# Designing a minibinder against a bacterial transcriptional repressor

The surface this binder covers on its target, a bacterial transcriptional repressor, is formed mainly by one helix, the end of another and the neighbouring loops. It mixes small hydrophobic side chains, exposed backbone and charged residues. All structures and outcomes here are computed predictions, untested by experiment.

Target: MLQSTAVSDGTSGDVIGVLRARGLRMTPQRRAIVAEIMRTRGHISPTALARKVQGEMPGVNASTVYRTLSLLEEVGVLSHAHLEGGAEYHRAEEAGHVHLTCSNCGAEDDLSLEEAEALSNLIERHREFLPDLTHFAISGLCAECRRLAG

Starting binder: QMSYLQALYQAALLINRIKKAKSKKEIEKLKKEMEELIKEFKKVRVTKKQKKVFLKSVAEFKKILKEKQ

Computed backbone of the complex, before any changes:
């Protein structure tokens, strides 16, 4: 109906707030670029993003879009992967929260964020597929159950 | 629970406040606030890049703090 499913103003606004607090001018162009980035789930192609932003704001220079992506990567909002087709981005939190569940005893653990990012990047690099690991669980045997089985 | 963006934002605010702080009392208050932020940040799930960025902010704060002492 009238339900807005747009990215929360808090999410885009939080990023804009961080950048302003770090001394960056948040021009209308940069704010629009950040908003578009934060509305994008998954893979962000720099060239596709630039075309989309320019469609909404024809006066925006593509170099401004590329610099904004680089800036967001530098401050840890975006993660950057080198894919065969060039550099691509995704939001850092989309590396996910990968749970480990023991199929024998039900023990639970998590991959570290670094481990989850490495897994995601491996899939992206080899399959050109950006996995959604935000609600992902891996079943296996915990150290204790492996020891007992051995 | 504090997010990475919240921690980074708070660090940026503390840097701006320590730059403007004039009294020894305010400077000491800001020092304690940064110490508390660091403790809370240790609980935050972050990437290696995010940890590096946050620690650079802490280093900038400490540099300014030293200059005012």
């Amino acid at each position: 109906m009238l339900q807005s499913t747009a990215v929360s103003d808090g999410t885009s606004g939080d990023v804009i707030g961080v950048l302003r607090a770090r001394g960056l001018r948040m021009t209308p162009q940069r704010r629009a670029i950040v908003a578009e980035i934060m509305r994008t789930r998954g893979h962000i192609s720099p060239t596709a993003l630039a075309r989309k932003v320019q469609g909404e704001m024809p006066g925006v220079n593509a170099s401004t879009v590329y610099r904004t992506l680089s800036l967001l990567e530098e401050v840890g909002v975006l993660s950057h992967a080198h894919l065969e087709g060039g550099a691509e981005y995704h939001r850092a939190e989309e590396a996910g929260h990968v749970h480990l569940t023991c199929s024998n005893c039900g023990a639970e653990d998590d991959l570290s964020l670094e481990e989850a990012e490495a897994l995601s990047n491996l899939i992206e690099r080899h399959r050109e597929f950006l996995p959604d690991l935000t609600h992902f669980a891996i079943s296996g045997l915990c150290a204790e159950c492996r020891r007992l089985a051995g | 629970q504090m997010s990475y963006l919240q921690a980074l934002y708070q660090a940026a605010l503390l840097i701006n406040r320590i730059k403007k702080a004039k009294s020894k009392k305010e400077i000491e208050k800001l020092k304690k606030e940064m110490e508390e932020l660091i403790k809370e940040f240790k609980k935050v799930r972050v990437t290696k890049k995010q940890k590096k960025v946050f620690l650079k902010s802490v280093a900038e704060f400490k540099k300014i703090l030293k200059e005012k002492q």

The 69-residue binder lays its first helix against target V15, G17, V18 and A21, and its third against target E73 to G76. Each variant is compared with the reference, the best design so far. Changes always name binder residues.

Variant 1. Would you expect Y9D to destabilise the complex? Result: yes, it is predicted to be far less stable. Y9, in the first helix, covers target G17, V18 and A21, whereas the aspartate variant has no reliable pose. A short, charged side chain is probably poor cover for this nonpolar patch.

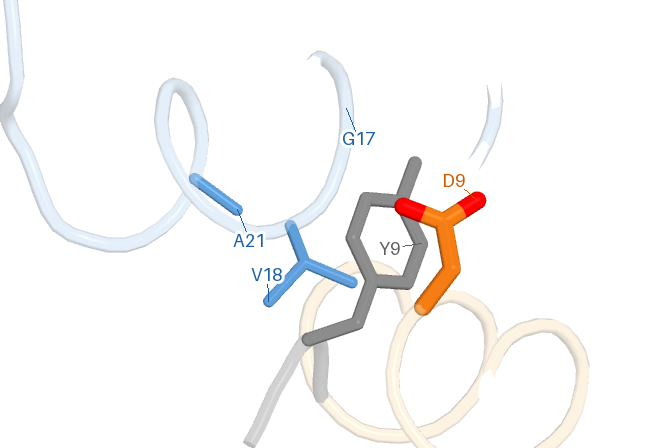
Y9D beside target G17, V18 and A21, with the old side chain gray, the new one orange and target residues blue. Each close-up shows one of several predicted models, with close polar atoms joined by dashes; the discussion ignores those that don't recur across predictions.

Variant 2. Does K49E enhance binding? Result: no, predicted binding falls sharply. K49, in the third helix, forms a salt bridge with target E73 and rests against E74. With glutamate, the binder's placement becomes uncertain, plausibly because attraction to these acids turns into repulsion.

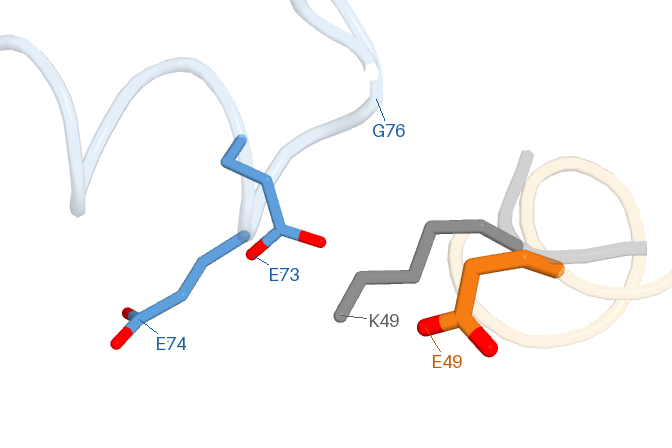
K49E laid onto the earlier pose, near target E73, E74 and G76.

Variant 3. What does L8E do to binding strength? Result: predicted strength drops steeply. L8, in the first helix, sits against target V18, and the variant finds no convincing pose. Burying a carboxylate against valine would cost hydration with little in return.

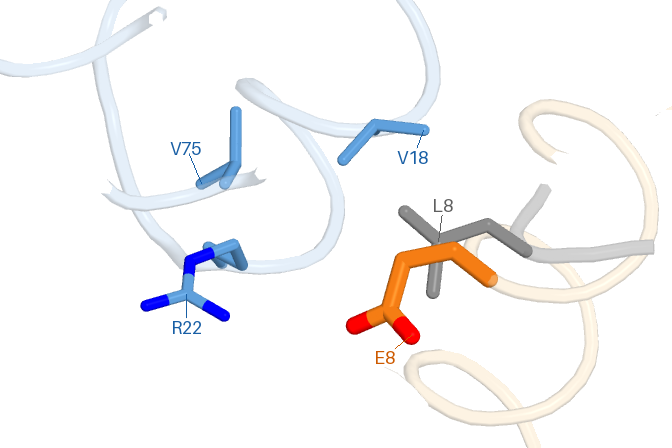
L8E with target V18, R22 and V75.

Variant 4. Is L8F a favourable change? Result: no, it is predicted to be unfavourable. Phenylalanine keeps leucine's contact with target V18 and also reaches R22 and V75. The added contacts do not explain the loss, though a rigid ring may fit this space awkwardly.

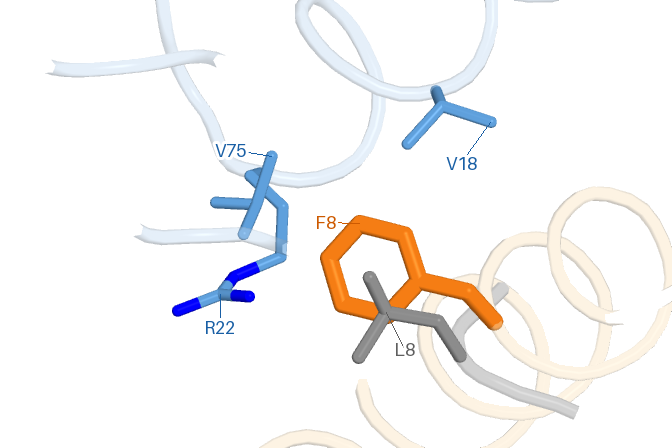
L8F with target V18, R22 and V75.

Variant 5. Should R45G destabilise the complex? Result: yes, computed stability declines. From the loop before the third helix, R45 hydrogen-bonds to the backbone of target G96 and lies against H97 and L113. Glycine merely grazes L113, so the loss of that reach probably matters.

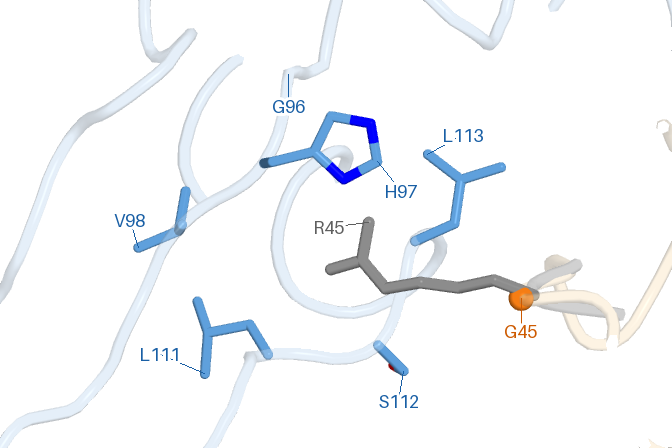
R45G near target G96, H97 and L113.

Variant 6. Does R45K improve binding? Result: no, modelled binding weakens. Lysine keeps the positive charge, but no dependable pose emerges to replace arginine's contacts with target G96, H97 and L113. Together with the glycine result, this suggests that arginine's flat, hydrogen-bonding tip contributes more than charge.

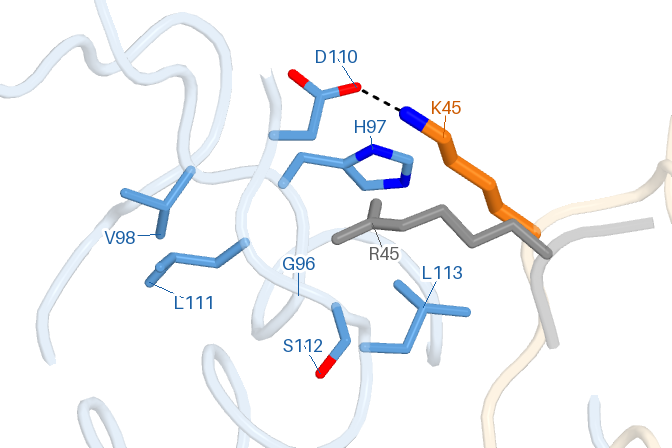
R45K near target G96, H97 and L113.

Variant 7. How does V53I affect binding strength? Result: predicted strength decreases. Both side chains touch target V75 from the third helix. Elsewhere, binder L8 gains contact with V75, while binder K49 loses its packing on E74. The extra methyl group may nudge a snug fit out of place.

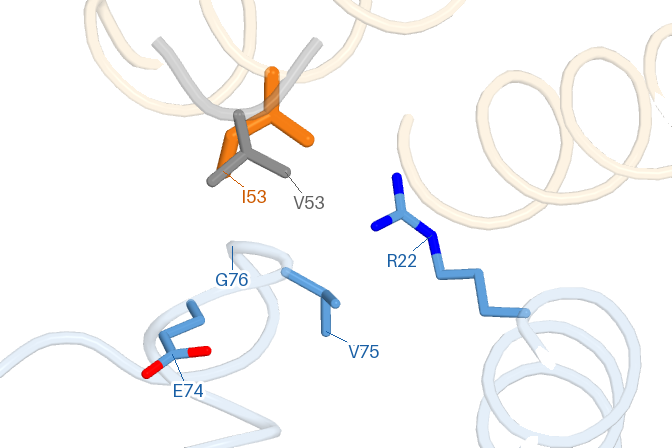
V53I with target R22, E74, V75 and G76.

Variant 8. Could Y4W be a favourable change? Result: no, the prediction is strongly unfavourable. Y4, early in the first helix, hydrogen-bonds to the backbone of target V75 and lies over G76. Tryptophan leaves the pose unresolved, perhaps because it is bulkier and lacks tyrosine's hydroxyl.

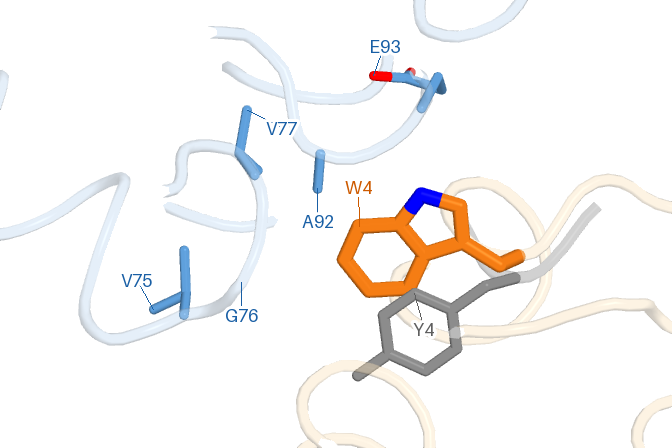
Y4W near target V75, G76 and V77.

Variant 9. Would L8S make the complex less stable? Result: yes, stability is expected to fall. Leucine's contact with target V18 gives way to an uncertain binding arrangement. Serine is probably too small and polar to cover that valine.

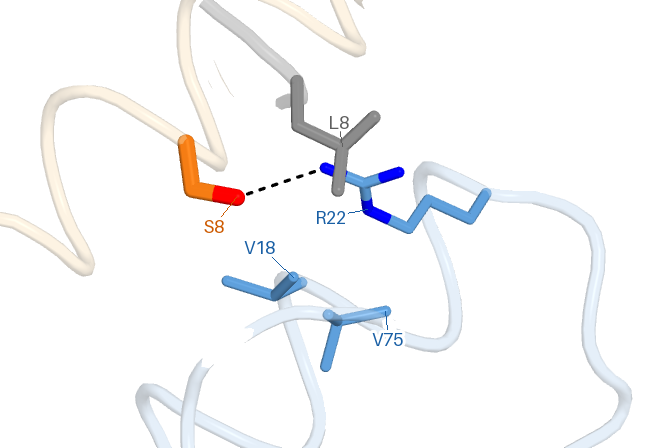
L8S with target V18, R22 and V75.

Variant 10. Does L8I enhance binding? Result: yes, predicted binding improves, and this variant becomes the reference. Isoleucine meets target V18 just as leucine does, so the contacts offer no clear explanation. Unlike the earlier replacements here, it preserves both size and aliphatic character.

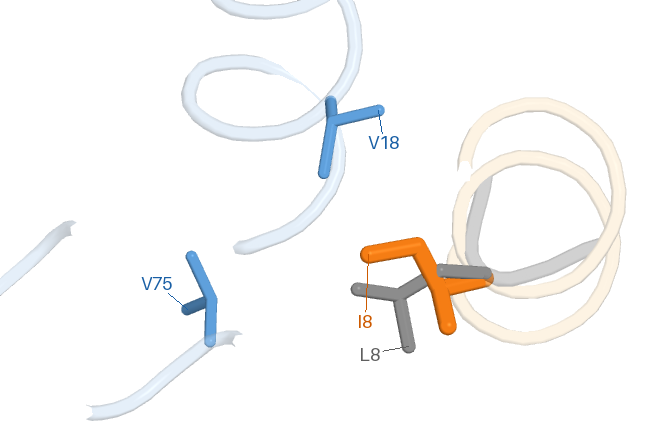
L8I with target V18 and V75, the old binder laid onto the new pose.

Variant 11. What is the impact of Q6R on binding strength? Result: computed strength decreases. Neither glutamine nor arginine at this first-helix position touches the target consistently, leaving the decline unexplained.

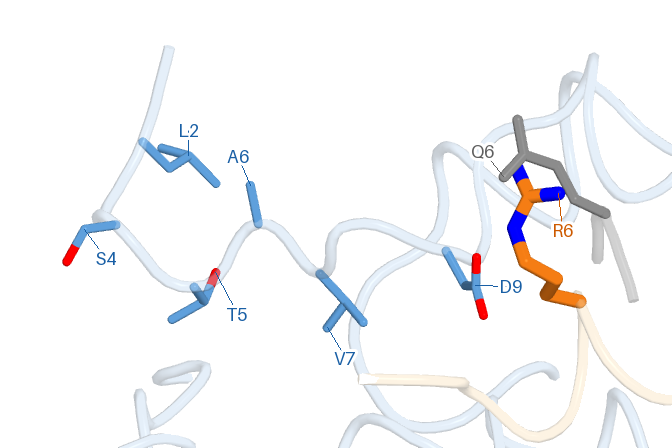
Q6R near target L2, S4, T5, A6, V7 and D9.

Variant 12. Is T47V favourable for binding? Result: yes, it is predicted to help, and it joins L8I in the reference. In the preceding reference, this loop threonine only brushes target A92, whereas valine settles against A92, E93 and A95. The pose shifts: binder L5 reaches target D14, and binder K49 gains contact with S79 and a hydrogen bond to the E73 backbone. Exchanging a hydroxyl for a methyl plausibly suits the two alanines.

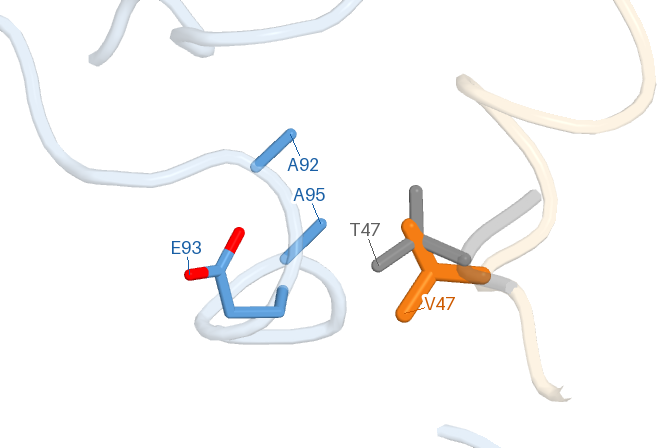
T47V with target A92, E93 and A95, the old binder laid onto the new pose.

Variant 13. Would you expect K49Q to destabilise the complex? Result: yes, severely, according to the prediction. Lysine bonds to the backbone of target E73 and leans on E73 and S79, but glutamine only skims S79. The binder moves, and despite some new first-helix contacts, V47 leaves target E93 and Q50 loses its hydrogen bond to target G76. Since neutral and acidic replacements both fare badly, lysine's charge and reach likely matter.

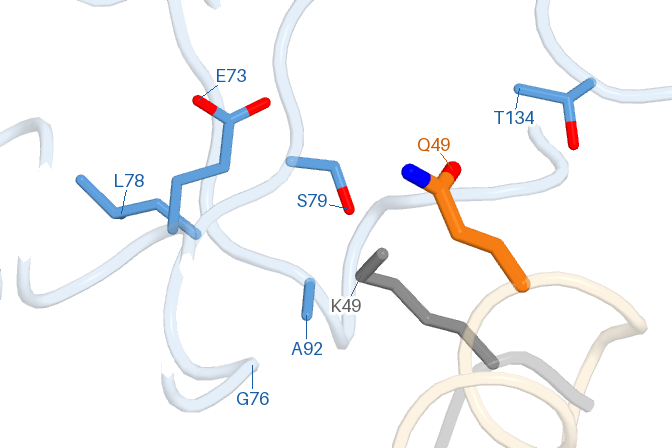
K49Q near target E73, G76, L78 and S79.

Variant 14. Does A12Y strengthen binding? Result: yes, modelled binding improves, and the change is carried forward. Alanine, in the first helix, touches only target A21, while tyrosine spans V18, A21, R22 and V75. This broader cover apparently outweighs two losses: binder K49's contact with target S79 and binder Q50's hydrogen bond to target G76.

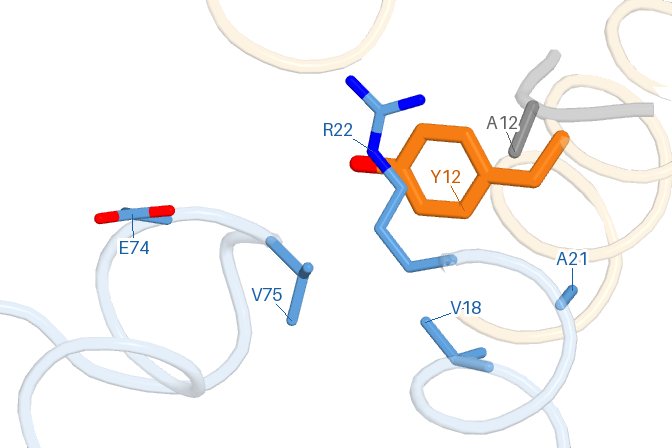
A12Y with target V18, A21, R22, E74 and V75.

Variant 15. How does Q1S affect binding strength? Result: predicted strength is about the same, and the reference stands. Neither residue makes lasting target contact from the binder's N-terminus.

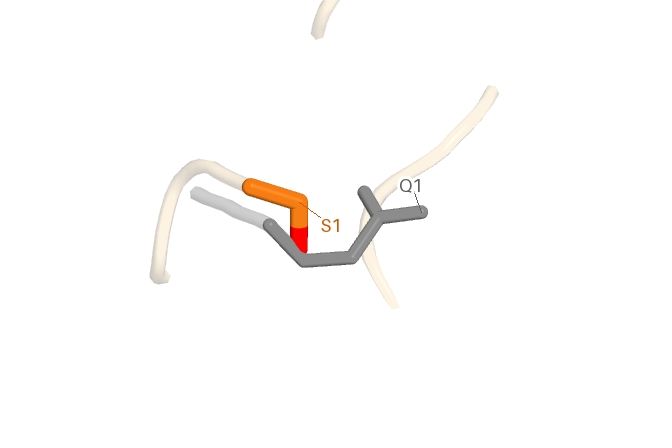
Q1S, with no target residue close enough to show.

Variant 16. Is the reversal I8L favourable? Result: it is predicted to be roughly neutral, so I8 stays. Leucine keeps target V18 and adds V75. Binder L5 trades target V15 for V18, and binder Q50 regains its bond to target G76. Isoleucine's earlier advantage thus seems to depend on its surroundings, which now include V47 and Y12.

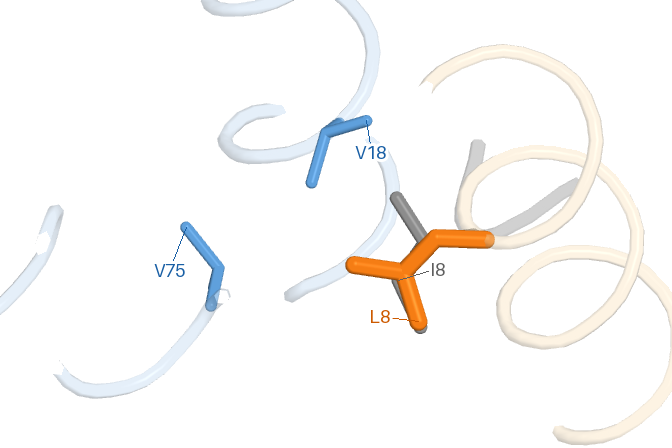
I8L with target V18 and V75.

Variant 17. Should K48E destabilise the complex? Result: no, stability likely changes little, and the change is not kept. K48, in the third helix, hardly reaches target L130, and glutamate has no persistent contact. Charge reversal is probably tolerated here because, unlike neighbouring K49, this residue is peripheral.

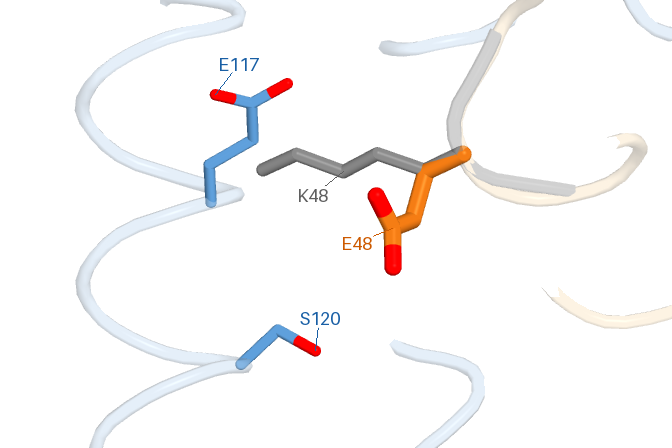
K48E near target E117 and S120, the old binder laid onto the new pose.

Variant 18. Does E40A enhance binding? Result: no, predicted binding is essentially unaltered, and the reference stays. This second-helix position has no steady hold on the target with either side chain.

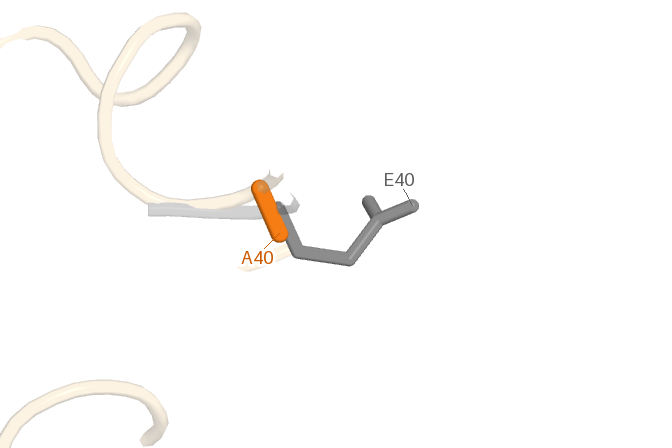
E40A, with no target residue near enough to draw.

The best design overall carries L8I/A12Y/T47V. It is predicted to bind far better than the start, with a confidently modelled interface.

Final binder: QMSYLQAIYQAYLLINRIKKAKSKKEIEKLKKEMEELIKEFKKVRVVKKQKKVFLKSVAEFKKILKEKQ

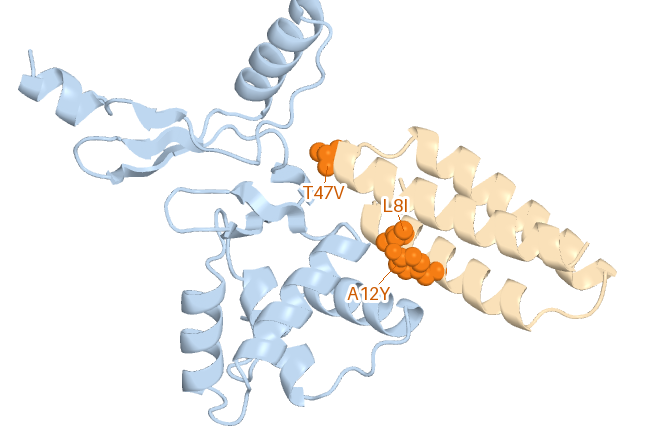
The final complex, with the target pale blue, the binder pale orange and side chains that differ from the start as orange spheres.

What does this target want from a binder? The predictions favour broad nonpolar cover of target G17, V18, A21 and V75, supplied by tyrosines at binder positions 9 and 12, isoleucine or leucine at 8, and valine at 53. They also favour a small hydrophobic valine at binder position 47, against target A92 and E93.

Polar contacts surround this core. Binder Y4, N16 and K49 hydrogen-bond to the backbones of target V75, A21 and E73, respectively, and binder E60 pairs with target R22, though N16 and E60 are never varied. Arginine is preferred at binder position 45 in the starting design, although it is not among the final contacts.

On the binder, the predictions argue against acids at 8, 9 or 49, serine at 8, glutamine at 49, arginine at 6, and extra bulk at 4, 8 or 53. The changes tried at 1, 40 and 48 make little predicted difference.